# Mutating a nanobody against an HPt domain-containing protein

The starting design is a 125-residue nanobody that sits mainly against the helices of its target, an HPt domain-containing protein from Thioalkalivibrio sulfidiphilus. Nothing here is measured in a lab: structures and effects alike are computed predictions.

Target sequence: MSQGDEPLVSELAAEDELFHPAIECFIQGLPQIRESLRRAMDSRAWHEVAELIHRLKGAGGGVGYPQVTELAQHIEALLRAGHHDRAHDLLTQMDRLLDRILAGAHLSLSSARTG

Starting design: DVQLVESGGGLVNPGGSLRLSCAASGRTFRNRAMGWFRQAPGKEREFVVAIIWDPIIIDAVSLEGRFTISRDNAKNTVYLQINSLRPEDTAVYYCASRRQREGLIAEDPESYDYWGQGTLVTVSS

Backbone model:
């Protein structure tokens, strides 16, 4: 089983249905965030990248994706230090992480849909 | 109880390569971030590279990408590939294991709760 491509389920999805609306809102916004990140990276608009990453950092842990928050923290540090090529490497990993979250969305939200 | 055990250290020439292994257990490996640190004589322990949320890798900027981590989940093992060895890479290399939890810092030794005994790498002339 490949660990790099496995769907990623929110750590909060099974804990309490009260988290499900926030998890759903986060997941529903991911396709646009991914597109915006890709466009900003392609145009080397690092200020816009930093804003998008800051939003992900603030949201991830609260919806049960601590992976997003920790990776975003490292990307922010590299961007602040001007290490744009190294930030690009981590941004590629962020996009893969967000893709895994989308792939796991139905599992993260299944209880909310029945409740 | 269950430990981390590094191996593969030794004497190498400058410009050479070396692969270190860290044998872990389910308790120190599964669902854990795994990292490598090193301590040169007379210096503080410094961060080398980690897998923080598989497959997310964070490495030390100062090491210029010469250090690569990989993991083999079937063997509960992580590896450190060291390329283009320099005399300043001489150090004891430590494997460490950390919980996967928000707020822990990949580069901070205090974030890691399991440590191996270390394996010595010596880069000579």
């Amino acid at each position: 089983m490949s660990q790099g491509d496995e769907p990623l389920v929110s750590e909060l999805a099974a804990e309490d249905e009260l988290f499900h609306p926030a998890i759903e809102c986060f997941i529903q916004g991911l396709p646009q965030i991914r597109e915006s990140l890709r466009r900003a990276m392609d145009s080397r608009a690092w200020h816009e990248v930093a804003e998008l990453i800051h939003r992900l950092k603030g949201a991830g842990g609260g919806v049960g994706y601590p992976q997003v928050t920790e990776l975003a923290q490292h990307i922010e540090a590299l961007l602040r230090a001007g290490h744009h090529d190294r930030a690009h490497d981590l941004l590629t990993q962020m996009d893969r992480l967000l893709d895994r979250i989308l792939a796991g969305a139905h599992l993260s939200l299944s209880s909310a849909r029945t409740g | 109880d269950v430990q981390l055990v590094e191996s593969g250290g030794g004497l190498v020439n400058p410009g050479g390569s070396l692969r270190l292994s860290c044998a872990a257990s389910g308790r120190t490996f599964r669902n854990r971030a795994m990292g490598w640190f090193r301590q040169a004589p007379g210096k503080e322990r410094e961060f080398v590279v980690a897998i923080i949320w598989d497959p997310i890798i964070i490495d030390a900027v100062s090491l210029e990408g010469r250090f690569t981590i990989s993991r083999d989940n079937a063997k509960n093992t992580v590896y450190l590939q060291i390329n283009s060895l320099r005399p300043e890479d001489t150090a004891v290399y430590y494997c460490a294991s950390r919980r996967q939890r928000e707020g822990l810092i990949a580069e901070d030794p205090e974030s890691y709760d399991y440590w191996g005994q270390g394996t010595l790498v010596t880069v000579s002339s």

Numbering runs sequentially along each chain. The binder's CDR2 loop supplies most contacts, with W53, I56 and I58 resting on a target surface that includes P66, L71, H74 and L90. From CDR3, R98 forms a salt bridge with target E70.

## D54H

Binder D54 makes a backbone hydrogen bond with target R100. Is the D54H mutant predicted to be a stronger binder, a weaker binder or unchanged?

Prediction: Essentially unchanged, so D54 stays. H54 rests against target Q3, while the R100 bond and the backbone bond between binder I57 and target Q93 disappear. The gain and losses may offset each other.

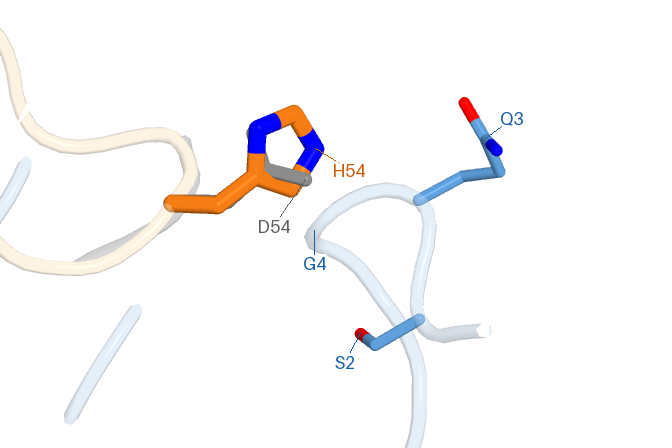
D54H, with the old side chain gray, the new one orange and target S2, Q3 and G4 blue. Each close-up shows one of several predicted models, with close polar atoms joined by dashes; the text follows the consensus of the predictions, so the two can differ.

## W53L and I58K

Binder W53 lies against target P66, Q67 and E70, hydrogen-bonding to E70, while I58 contacts H74 and L90. Is the W53L/I58K mutant expected to bind more tightly than the running best?

Prediction: No; modelled binding is far weaker, and neither mutation is kept. No reliable pose emerges. A smaller side chain at 53 or a charge beside target L90 could each be responsible.

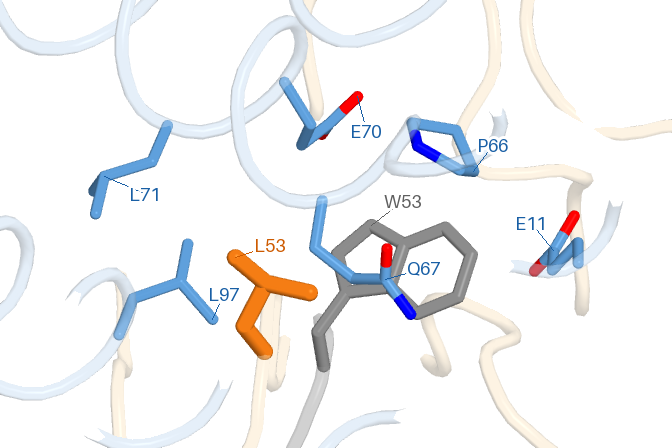
W53L near target P66, Q67 and E70.

## E107H

In CDR3, binder E107 hydrogen-bonds to target H74. How does E107H affect predicted affinity?

Prediction: Computed affinity increases, and this mutant becomes the running best. H107 only grazes H74, so the contacts do not explain the gain.

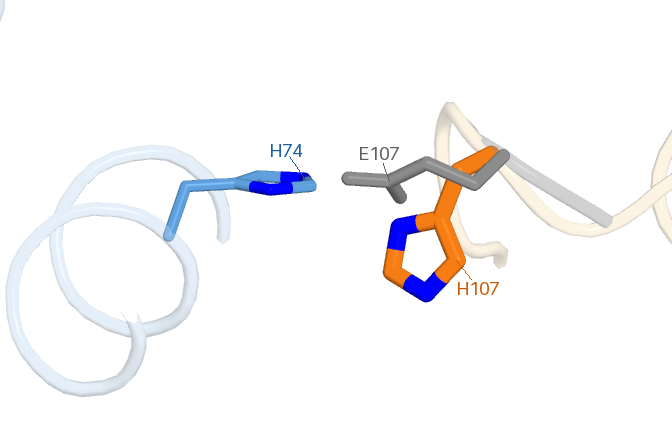
E107H beside target H74.

## W53N

Binder W53 covers target P66, Q67 and E70 and hydrogen-bonds to the last. Does W53N make the modelled association less stable?

Prediction: Yes, it is expected to be far less stable, and W53 stays. The mutant cannot be placed with confidence. Asparagine can hydrogen-bond, but probably cannot replace the broad packing surface of tryptophan's rings.

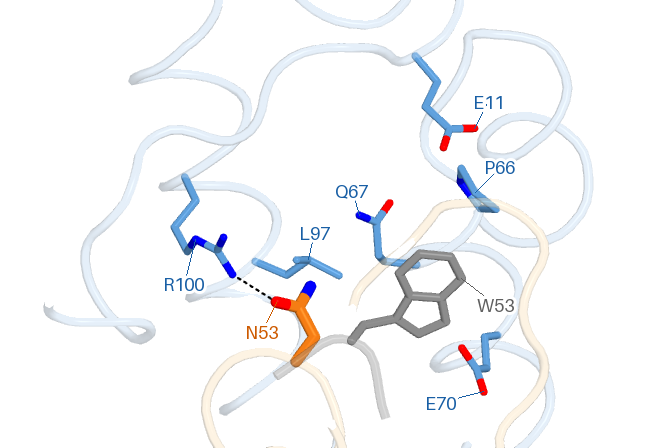
W53N near target P66, Q67 and E70.

## R30S and E102L

Binder R30, in CDR1, has no lasting target contact, and E102, in CDR3, brushes target G61, P66 and T69. Are R30S and E102L together predicted to give a stronger binder, a weaker binder or no change?

Prediction: No appreciable change, so the running best stands. S30 remains unengaged, while L102 settles against P66 and T69 with no net benefit for the pair.

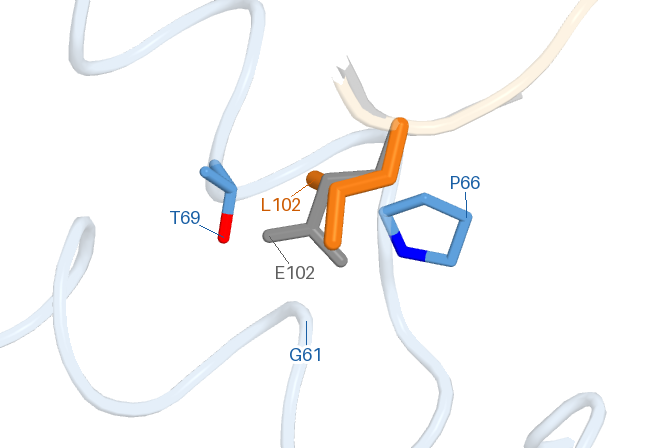
E102L with target G61, P66 and T69.

## P55S, D59P and I105V

In the binder's CDR2, P55 rests on target G4, and D59 holds target R86 by a salt bridge and a backbone hydrogen bond. In CDR3, I105 skims target E70. Is the P55S/D59P/I105V mutant expected to bind more tightly than the running best?

Prediction: Yes, modelled binding is tighter, and all three carry forward. S55 hydrogen-bonds to target R100, P59 only brushes R86 and L90, and V105 still skims E70. Binder I56 gains packing with target L97. Binder V61 reaches target L78 and trades its packing on R86 for a backbone hydrogen bond. The loop may be seated better, though no single mutation can take the credit.

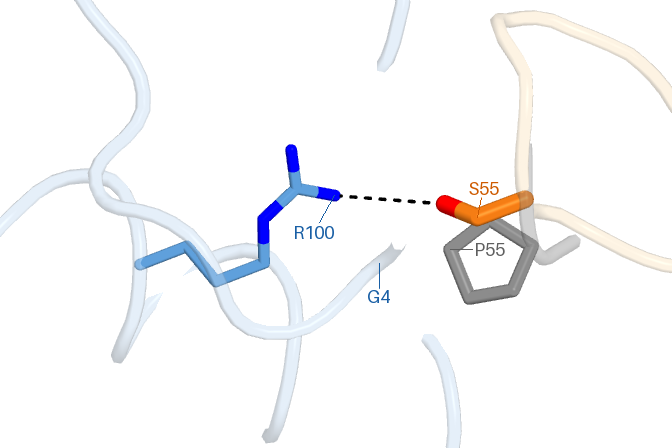
P55S with target G4 and R100.

## S55A

Binder S55 hydrogen-bonds to target R100. What does S55A do to predicted affinity?

Prediction: There is no discernible effect, and S55 stays. A55 loses the bond and lightly touches target Q3, G4, Q93 and R100, suggesting that the serine hydroxyl contributes little.

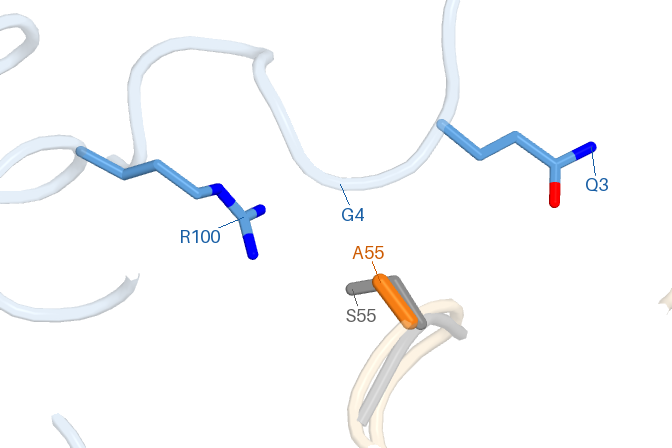
S55A with target Q3, G4 and R100.

## A106G

Binder A106, in CDR3, makes slight contact with target E70 and H74. Does A106G destabilize the modelled association?

Prediction: Yes, computed stability falls, so A106 is retained. G106 has no persistent target contact. Losing the methyl group may remove a little packing or loosen the loop.

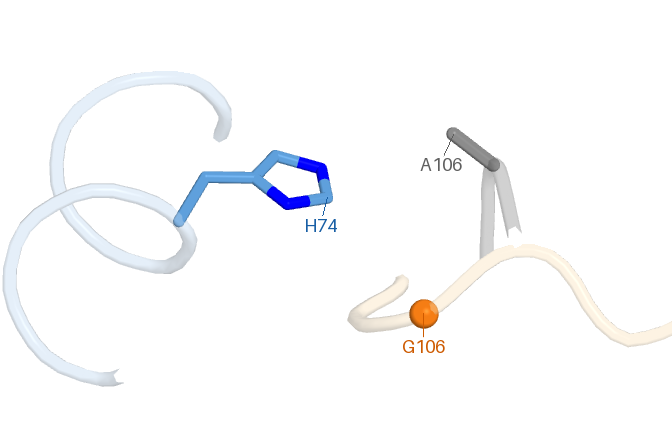
A106G near target H74, with the old binder laid onto the new pose.

## D54S, I58L and L104R

Binder D54 now grazes target Q3, I58 lies against H74 and L90, and L104 in CDR3 brushes E70. Is the D54S/I58L/L104R mutant predicted to bind more strongly, more weakly or the same?

Prediction: A much weaker binder is expected, and all three are dropped. S54 still grazes Q3, L58 keeps only H74, and R104 skims target Q73. Binder P59 gains packing with target L90, and binder V61 exchanges target H83 for A77. The bond from binder S55 to target R100 disappears. A poorer fit at 58 may contribute, but this mutant cannot isolate it.

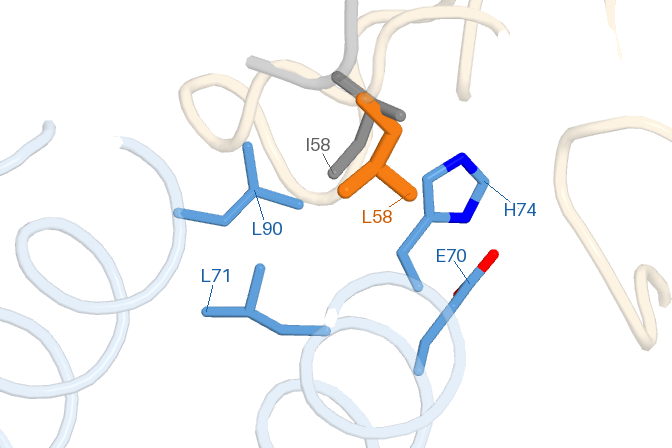
I58L with target E70, L71, H74 and L90.

## D54K

Binder D54 has only a glancing contact with target Q3. Is the D54K mutant expected to bind more tightly than the running best?

Prediction: No; modelled binding is weaker, and D54 stays. K54 touches Q3 just as lightly, so contacts give no explanation. Repulsion from target R100 is possible, and would fit the tolerance of mostly uncharged histidine here.

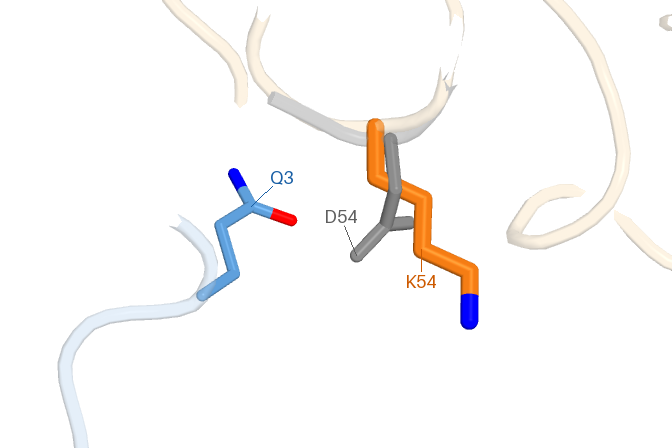
D54K beside target Q3.

## S55G and I58Y

Binder S55 bonds to target R100, and I58 sits against H74 and L90. How do S55G and I58Y together affect predicted affinity?

Prediction: Computed affinity decreases sharply, and neither is kept. There is no dependable pose to inspect. Tyrosine may be too bulky at 58, or glycine may make CDR2 too flexible.

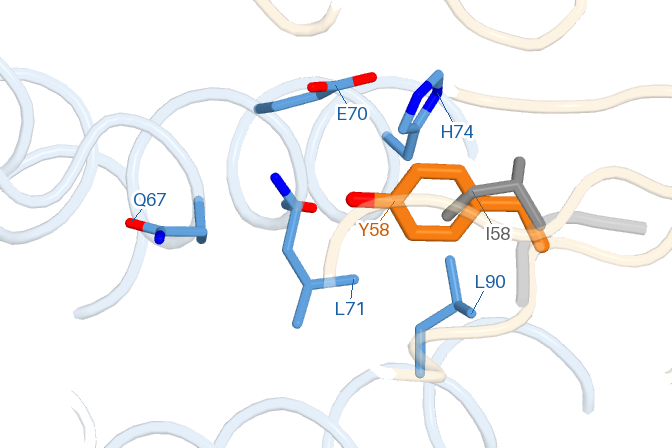
I58Y near target L71, H74 and L90.

## I58L

Binder I58 nestles against target H74 and L90. Does I58L alone make the modelled association less stable?

Prediction: Yes, it is expected to be far less stable, so I58 stays. L58 contacts the same two residues, leaving the loss unexplained by contact partners. Shape probably matters, since isoleucine branches closer to the backbone than the equally sized leucine.

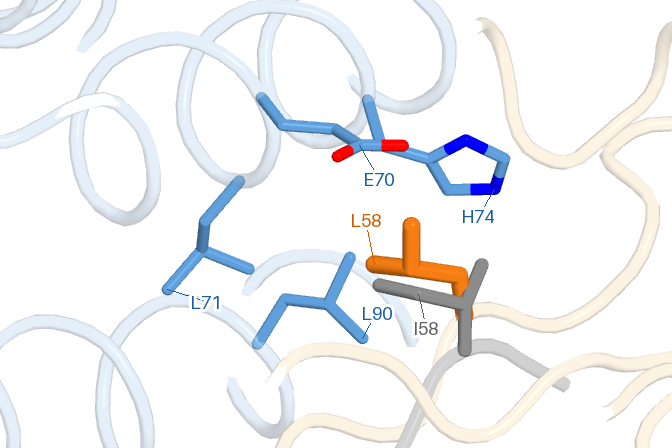
I58L among target E70, L71, H74 and L90.

## E102L and S111D

In CDR3, binder E102 now rests on target T69, while S111 has no consistent contact. Are E102L and S111D predicted to give a stronger binder, a weaker binder or no change?

Prediction: A stronger binder is expected, and it becomes the running best. L102 covers both P66 and T69, whose nonpolar surfaces plausibly suit leucine, and D111 remains unengaged. Yet E102L brings no gain alongside R30S, so S111D or the intervening mutations may matter.

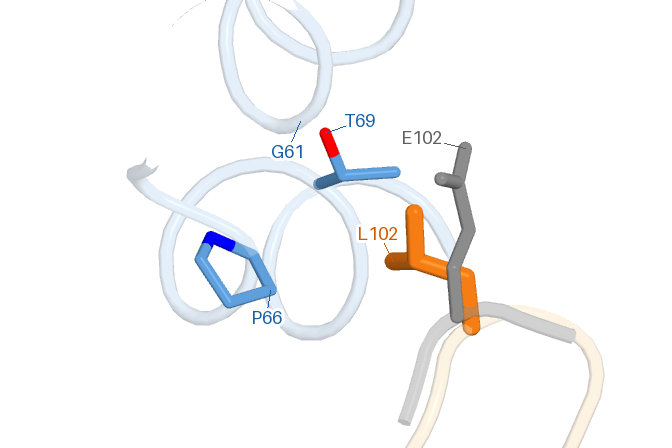
E102L near target G61, P66 and T69.

## S55G, I58L and L102F

Binder S55 bonds to target R100, I58 contacts H74 and L90, and L102 covers P66 and T69. Is the S55G/I58L/L102F mutant expected to bind more tightly than the running best?

Prediction: No; modelled binding is far weaker, and none is kept. G55 brushes target Q93, L58 lies on L71 and H74, and F102 moves to G61. Binder D54 gains a salt bridge with target R100, while binder V61 loses target H83. I58L, damaging alone, could suffice to explain the drop.

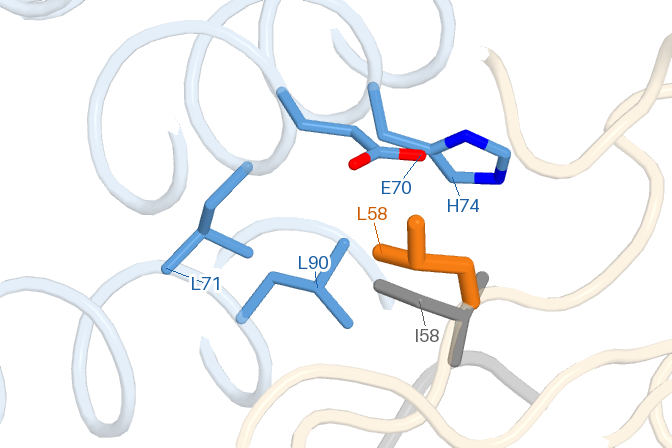
I58L near target E70, L71, H74 and L90.

## I52R, W53V and I58F

Binder I52 rests on target E70, W53 covers P66, Q67 and E70 with a hydrogen bond to E70, and I58 meets H74 and L90. What is the effect of I52R, W53V and I58F on predicted affinity?

Prediction: Computed affinity decreases greatly, and the running best stands. The pose is too uncertain to assign contacts. Changing three packing residues together likely spoils the fit of CDR2.

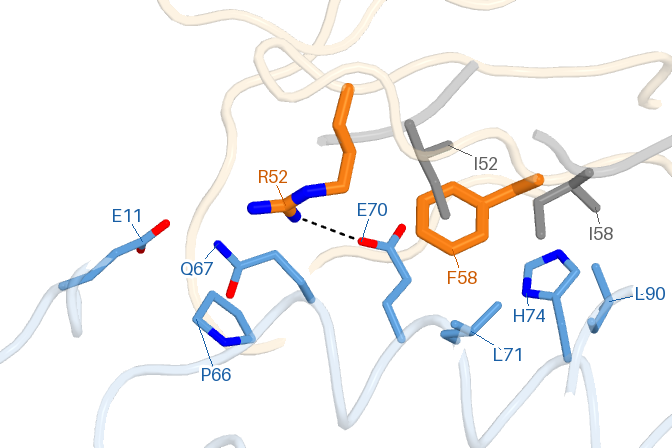
I58F and I52R near target E70, L71, H74 and L90.

## A106L

Binder A106 now makes a backbone hydrogen bond with target H74. Does A106L make the modelled association less stable?

Prediction: Yes, computed stability falls steeply, and A106 stays. L106 presses against H74, binder I56 gains packing with target Q67, and binder G103 gains a backbone bond with target E70. However, E70 loses its packing with binder I52, hydrogen bond with W53 and salt bridge with R98. The larger side chain probably displaces this cluster.

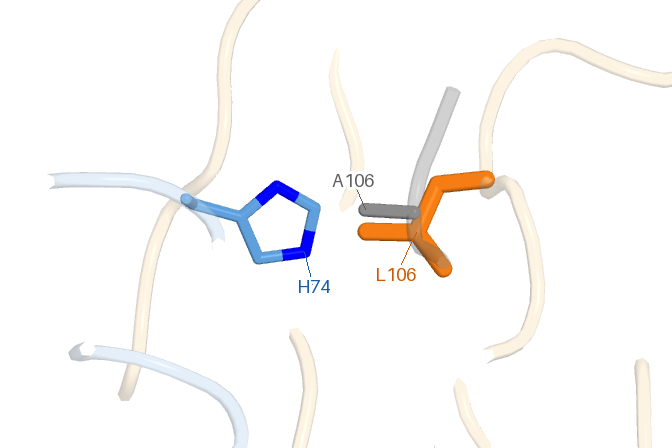
A106L beside target H74.

## The final design and what the target favors

The overall best carries P55S, D59P, E102L, I105V, E107H and S111D. It is predicted to bind far better than the start, with a confidently modelled interface.

Final design: DVQLVESGGGLVNPGGSLRLSCAASGRTFRNRAMGWFRQAPGKEREFVVAIIWDSIIIPAVSLEGRFTISRDNAKNTVYLQINSLRPEDTAVYYCASRRQRLGLVAHDPEDYDYWGQGTLVTVSS

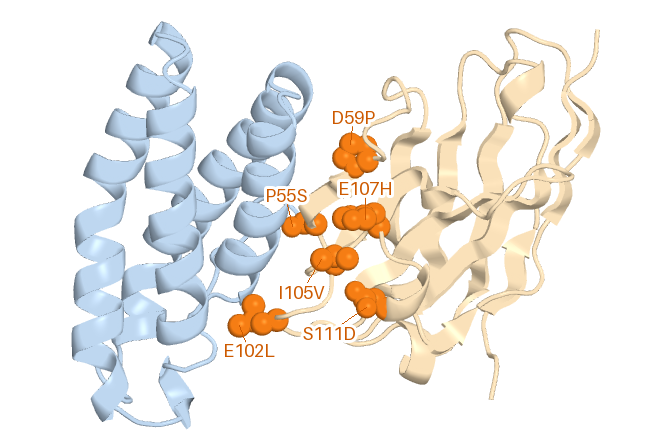
The final complex, with the target pale blue, the binder pale orange and side chains that differ from the start as orange spheres.

The predictions favor a closely fitted, hydrophobic CDR2: tryptophan at 53 over target P66, Q67 and E70, isoleucine at 58 against H74 and L90, and I56, never varied, against L71 and L97. Binder I52, W53 and R98 converge on target E70, while framework V61 and L63 make backbone hydrogen bonds with target R86.

Around this core, they favor alanine at binder position 106, histidine over glutamate at 107, and either serine or alanine at 55. Proline at 59, leucine at 102, valine at 105 and aspartate at 111 are supported only in combination. They argue against shrinking W53, replacing I58 even with leucine, placing lysine at 54, or putting glycine or leucine at 106.